# Nanobody mutations against an NADPH-dependent FMN reductase-like protein

The target is an NADPH-dependent FMN reductase-like domain-containing protein from Eubacteriales.

Target sequence: MSHKILIINGSPRRNGNTSIAVHWVQEGANSKGATVDILNLTSMKNVGNGCIGCRRCQNSDEYRCFINDDISQAVYAMTDYDVIVFAMPLYFGTVPAQMKSFMDRMYSHIKINNGHMANPKFENKAFVIIATTGAENSNGLPLLEEYMKDFALEFKTRLYSFVIPSCNADRNVLLEKIDVREQAEYFGEKLANI

Starting nanobody, numbered sequentially along the chain: EVQLVESGGGLVQAGGSLRLFCAASGFTFSDYNMAWLRQAPGKRREWVALIETGGRIDYADSVKDRFTISRDNAKNTVSLQMNSLKPEDTAIYFCARLRSMTITLWGQGTQVTVSS

Predicted starting complex, target first:
């Protein structure tokens, strides 16, 4: 059976290096029969503050954010996917604000006062990071990876990461890096059967 | 010194077999995923096989059921058993170290040539 993949594109720039990498990953995954939906956070109409601490999700038996906006709908629907990809450039070594806002609303999938129980629909899902960074090498992103490891542990999901170094945020340098394209396409192929 | 050194390449007839080895040094080998990639003349580099720290293995469709990747954490080696070789398997084969799915170190490569 082919995986259903959600790519949450947290790039503030729709045509930047992260979006180029997302397209290549999508091509790879599609080539192996996966379905890929791309959510561009910058195109969502009602992107407000992240979690506002209202606790309405905690006072409900449902795993949903009760703020009436596009982020709540997307966070609720994310459980329909087998693989959830957080794709973004790194700002100050971590996720950009738009991605953090989305991630904060994912606390609607955790019952904090009931042993921090995550929505059981996350069982057997994979969380994936696609990160573009200005750093010159790809020795990984240990601080972000430790943060995301703890985040994935809350949901009891697997975690994978794909880091693309030497990306200048001011330019679309990935178009010049053919070996990065081949790696991104193969990574997409792997996501289809992960 | 942190490095990957491939060996075992050579000339072989179609239908034959070869076993490639990759010796790792200078890092905690058991902490990393390992992979083989290859690049044929005039072609793009492609993934061949991946072996994760937890034992999960993935193969490219073109080599599935013919190639077997394995690792020996006691000897810090990764190997690739290549059976039923075809001329299209002719390539330079590279060992790679991965942090998750990110390649963090390359070997220099070993040539495999399959004659018809």
């Amino acid at each position: 059976m082919s995986h259903k993949i959600l790519i949450i594109n947290g790039s503030p720039r729709r045509n930047g290096n992260t979006s180029i990498a997302v397209h290549w990953v999508q091509e790879g995954a599609n080539s192996k029969g996966a379905t890929v939906d791309i959510l561009n956070l910058t195109s969502m109409k009602n992107v407000g503050n992240g979690c506002i601490g209202c606790r309405r999700c905690q006072n409900s038996d449902e795993y949903r954010c009760f703020i009436n906006d596009d982020i709540s709908q997307a966070v609720y629907a994310m459980t329909d996917y087998d693989v959830i990809v957080f794709a973004m450039p790194l700002y100050f070594g971590t996720v950009p604000a738009q991605m953090k806002s989305f991630m904060d609303r994912m606390y609607s999938h955790i019952k904090i006062n009931n042993g921090h129980m995550a929505n059981p629909k996350f069982e057997n899902k994979a969380f994936v990071i696609i990160a573009t960074t200005g750093a010159e090498n790809s020795n990984g992103l240990p601080l972000l990876e430790e943060y995301m490891k703890d985040f994935a542990l809350e949901f009891k999901t697997r975690l994978y990461s794909f880091v693309i170094p030497s990306c200048n945020a001011d330019r679309n340098v990935l178009l010049e890096k053919i070996d990065v394209r081949e790696q991104a396409e193969y990574f997409g192929e792997k996501l289809a059967n992960i | 010194e942190v490095q990957l050194v491939e060996s075992g390449g050579g000339l072989v007839q179609a239908g034959g077999s070869l076993r490639l080895f990759c010796a790792a040094s200078g890092f905690t080998f058991s902490d990393y995923n390992m992979a083989w990639l290859r690049q044929a003349p005039g072609k793009r580099r492609e993934w061949v096989a991946l072996i994760e720290t937890g034992g999960r293995i993935d193969y490219a469709d073109s080599v599935k059921d013919r190639f077997t990747i394995s690792r020996d954490n006691a000897k810090n080696t990764v190997s690739l058993q290549m059976n039923s070789l075809k001329p299209e398997d002719t390539a330079i084969y590279f060992c790679a170290r991965l942090r998750s799915m990110t390649i963090t170190l390359w070997g220099q490569g070993t040539q495999v040539t399959v004659s018809s």

All structures and binding effects here are computed rather than measured, and may be mistaken.

## S100I

What does isoleucine do at position 100 of the binder's CDR3? S100I is predicted to diminish binding. The serine rests against target S161 and hydrogen-bonds to its backbone. Isoleucine cannot make that side-chain bond, which may be why the variant has no reliable bound pose.

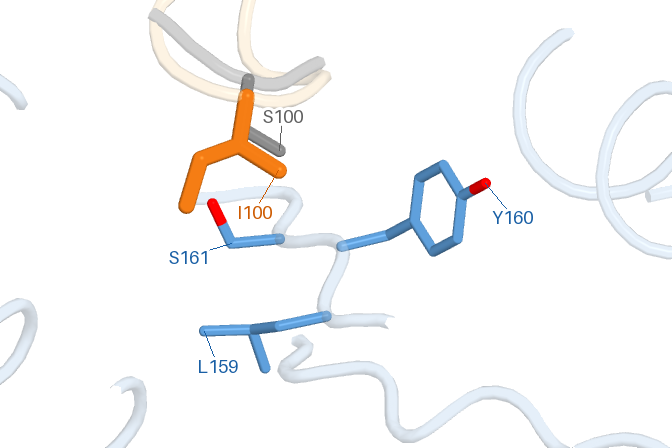
S100I beside target Y160 and S161, with the old side chain gray, the new one orange and target residues blue. Each close-up shows one of several predicted models, with close polar atoms joined by dashes; a bond that most other predictions lack is treated as absent in the text.

## S100A

How does alanine fare there? It too is predicted to diminish binding, and the binder's placement becomes uncertain. Alanine adds no bulk, so the missing hydroxyl is the likelier cause.

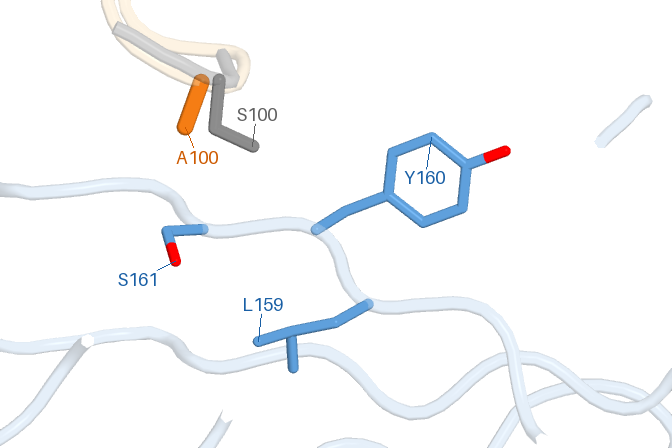
S100A near target L159, Y160 and S161.

## T102I

What if CDR3's T102 becomes isoleucine? Predicted binding diminishes. The threonine hydrogen-bonds to the backbone of target V163. Isoleucine is similarly branched but nonpolar, and the unsettled complex suggests that this bond matters.

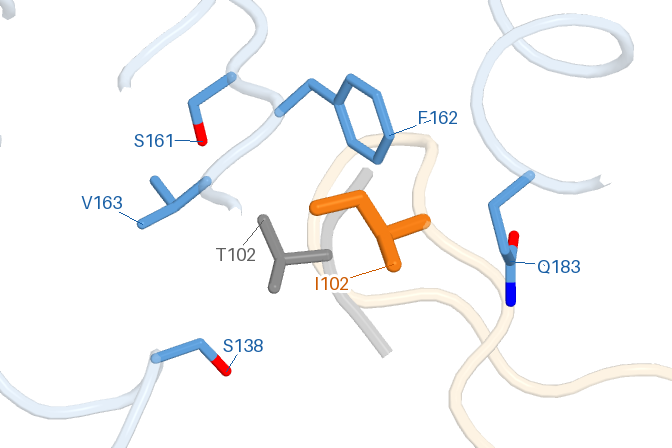
T102I near target F162 and V163.

## R56A + S100P

How do alanine in CDR2 and proline in CDR3 combine? The pair is predicted to diminish binding, and no dependable pose emerges. R56A removes a positive charge near target R158, while S100P removes the hydroxyl that bonds to target S161 and constrains the loop. The proline is a plausible culprit, though the effects cannot be separated.

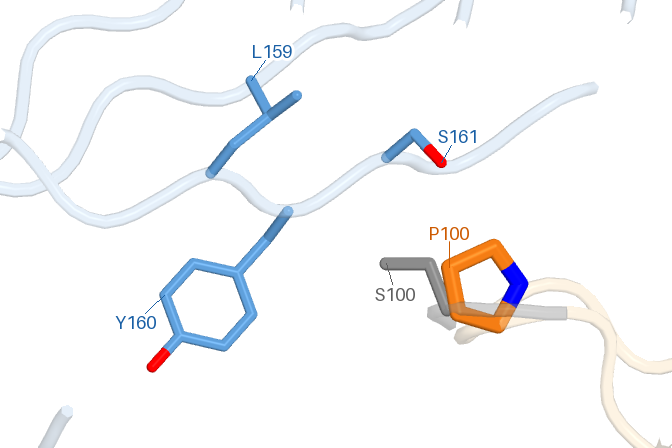
S100P beside target Y160 and S161.

## R99Y + M101A

What follows from changing both neighbors of the binder's S100? Binding is predicted to diminish. R99 forms a salt bridge with target E145, and M101 lies against target Y160, F187 and K190. Tyrosine lacks the charge and alanine the reach, so either could explain why the binder finds no clear position.

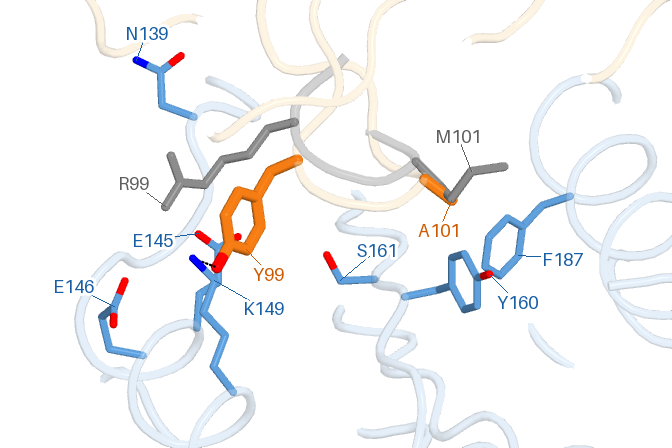
R99Y + M101A among target E145, Y160, S161 and F187.

## E52Y

What does tyrosine bring to position 52 in CDR2? E52Y is predicted to diminish binding. The glutamate leans on target Y160, whereas the variant cannot be placed with confidence. The ring may be too bulky here. With this and all earlier mutations dropped, the starting design remains the parent sequence.

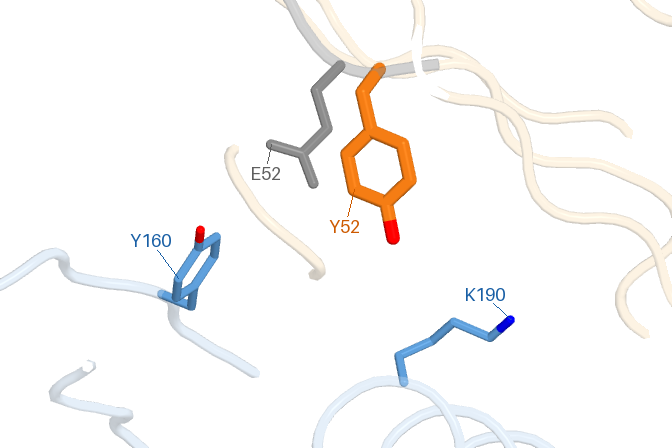
E52Y near target Y160 and K190.

## D58S + Y59D

What happens when these adjacent CDR2 residues change together? They are predicted to boost binding. D58 only grazes target K190, but S58 hydrogen-bonds to it. Y59 has no lasting contact, while D59 brushes target N193. Elsewhere, the binder's R44 meets target Y186 and its M101 reaches target I194, suggesting a closer fit along the helix. Neither mutation can be credited alone, and both enter the parent sequence.

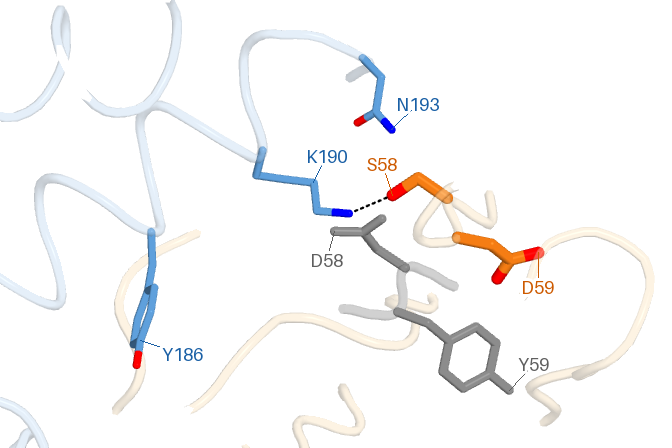
D58S + Y59D beside target K190 and N193.

## T102N

How does asparagine behave at the binder's position 102? T102N is predicted to boost binding greatly. Like threonine, it hydrogen-bonds to the backbone of target V163, but it also nestles against F162 and V163. The amide appears to supply the polarity that isoleucine lacks while fitting the strand more snugly. It joins the parent sequence.

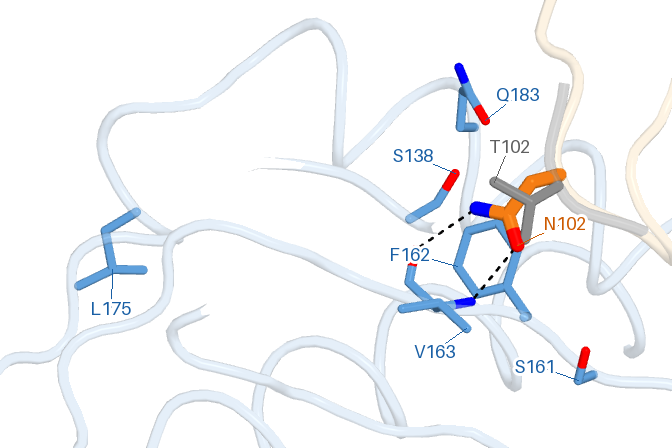
T102N beside target F162 and V163.

## L50W + D59G

What comes of tryptophan and glycine in CDR2? Together they are predicted to diminish binding. L50 touches target K190, and W50 adds contact with target Y160. G59 keeps the backbone hydrogen bond that D59 now makes to target N193, but the binder's S58 loses its backbone bond to K190. The large ring or the flexible glycine may shift the loop. Neither is kept.

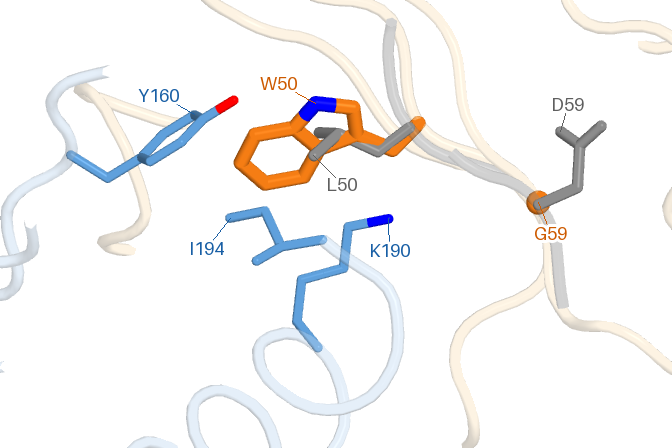
L50W + D59G with target Y160, K190 and I194.

## L50F + S100N

And phenylalanine at binder position 50, with asparagine at 100? This variant is predicted to boost binding. F50 retains leucine's contact with target K190 and extends to I194. N100 keeps serine's bond to the backbone of target S161, adds a hydrogen bond to that residue's side chain and lies against Y160.

The binder's M101 also settles against S161, although R56 and M101 lose their contacts with I194, and S58 its backbone bond to K190. The gains apparently outweigh these losses, with each mutation's share unknown. Both pass into the parent sequence.

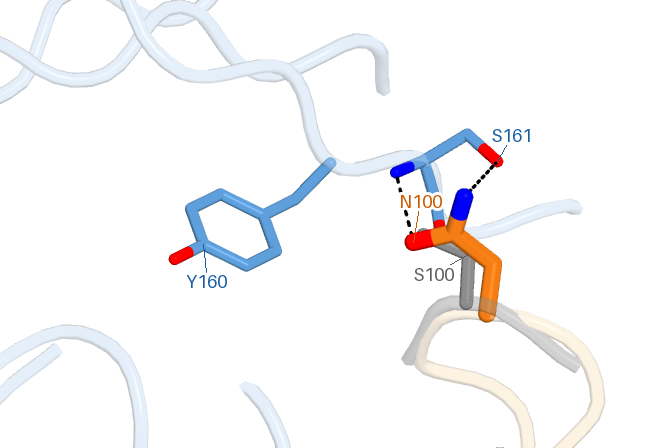
S100N beside target Y160 and S161.

## E52M + N100S

What if the binder takes methionine at 52 and returns to serine at 100? Predicted binding diminishes sharply, and the pose becomes unreliable. In the parent sequence, E52 hydrogen-bonds to target Y160, which methionine is poorly equipped to do. N100S removes the amide that engages target S161. Serine supports a pose in earlier designs, so suspicion falls on E52M, without proof.

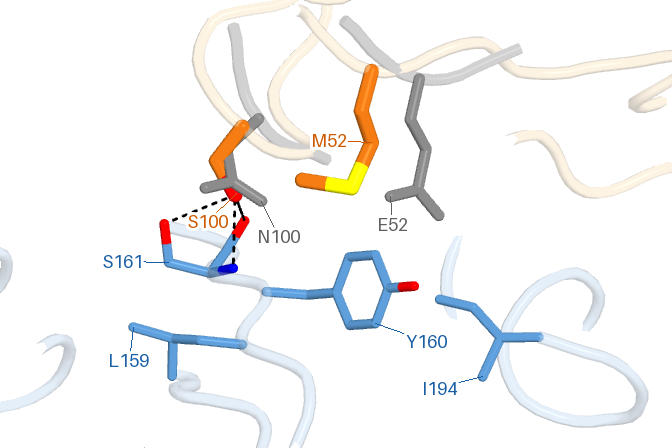
E52M + N100S near target Y160 and S161.

## R56E + S58D

How do two acidic residues in CDR2 fare? They are predicted to diminish binding greatly. R56 rests against target R158 despite their like charges, whereas E56 finds no stable partner. D58 replaces serine's hydrogen bond to target K190 with a salt bridge. The binder's W106 gains contact with target Y186, but F50 leaves target I194. Lost packing may outweigh the better charge pairing, though the contacts hardly explain so large a drop.

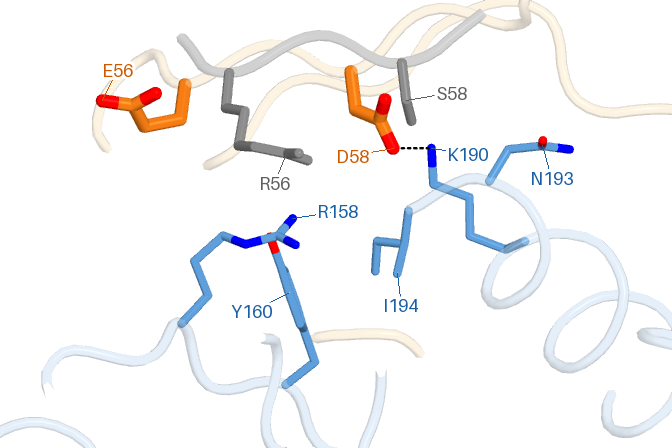
R56E + S58D near target R158, K190 and I194.

## R56D + N102I

What about aspartate at binder position 56 and isoleucine at 102? A steep fall in binding is predicted, with no trustworthy pose. The mutations remove the arginine lying against target R158 and the amide bonded to target V163. Isoleucine at 102 also fares poorly on its own, making it a likely contributor.

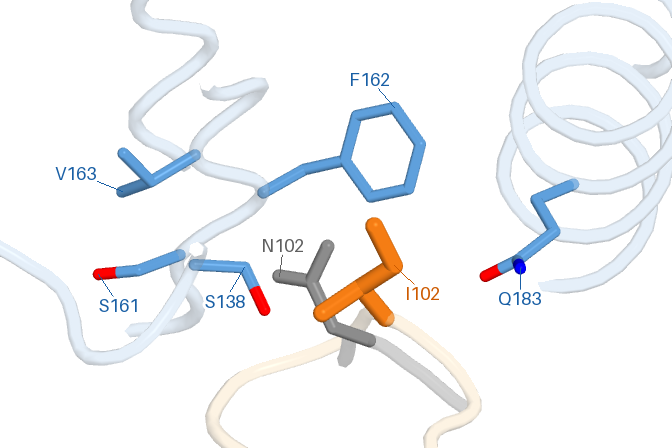
N102I near target F162 and V163.

## F50W + S58A

What results from enlarging the binder's residue 50 and trimming 58? The combination is predicted to diminish binding substantially. W50 stays on target K190 but trades phenylalanine's contact with I194 for Y160. A58 gives up serine's hydrogen bond to K190 and merely skims N193. New contacts, from binder L37 to target Y186 and binder M101 to target F162, apparently do not compensate.

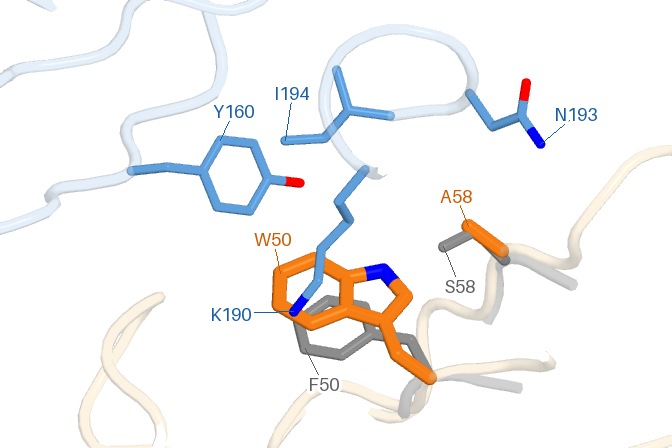
F50W + S58A among target Y160, K190, N193 and I194.

## F50I + R99I

How does the binder respond to isoleucine at both 50 and 99? Binding is predicted to diminish markedly, leaving the arrangement of the complex in doubt. Position 50 loses the ring spanning target K190 and I194, and position 99 the charge paired with target E145. Either loss could be responsible, and the parent sequence stands.

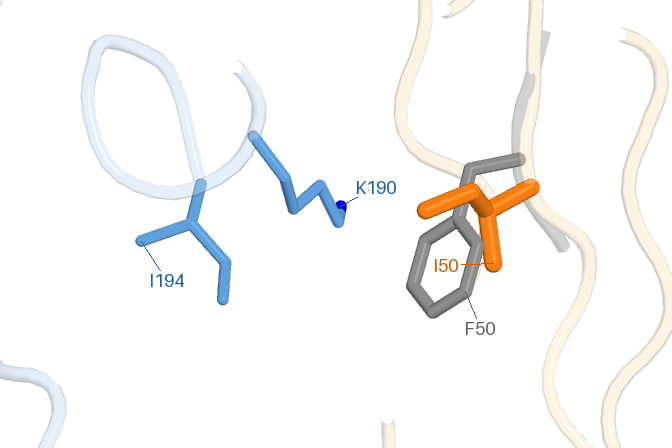
F50I beside target K190 and I194.

## L50F + D58S + Y59D + S100N + T102N

The best design carries these five mutations. It has a confidently modelled interface and is predicted to bind far better than the starting nanobody.

Final sequence: EVQLVESGGGLVQAGGSLRLFCAASGFTFSDYNMAWLRQAPGKRREWVAFIETGGRISDADSVKDRFTISRDNAKNTVSLQMNSLKPEDTAIYFCARLRNMNITLWGQGTQVTVSS

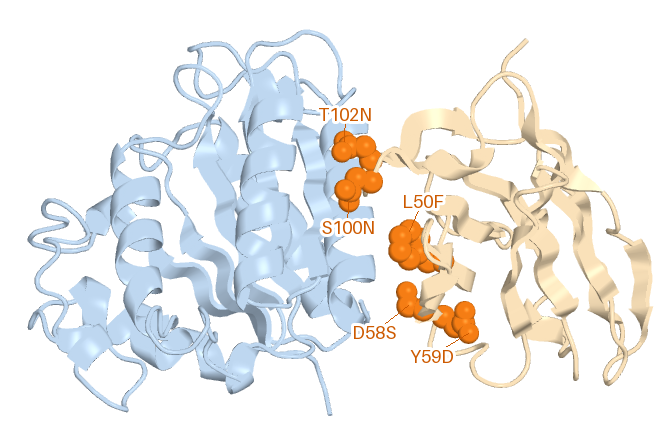
The final complex, with the target pale blue, the binder pale orange and the mutated side chains as orange spheres.

What does this target want from a binder? The predictions favor a CDR3 that hydrogen-bonds along the target strand from Y160 to V163. Asparagine suits binder position 102, the clearest single gain, and also fits at 100. Between them, M101 bonds to target S161 through its backbone and lays its long nonpolar side chain against Y160, F187 and K190. The binder's R99 supplies a positive partner for target E145.

In CDR2, the favored combination has phenylalanine at 50 against target K190 and I194, glutamate at 52 bonded to Y160, serine at 58 bonded to K190, and aspartate at 59, whose backbone bonds to N193. The binder's unmutated framework residues R44, R45 and W47 surround target Y186, with R44 also pairing with E185 and E189.

The predictions argue against nonpolar residues at binder positions 100 and 102, and against tyrosine at 52. Tryptophan at 50 and replacements of R56 or R99 also look unpromising, though these appear only in paired mutations.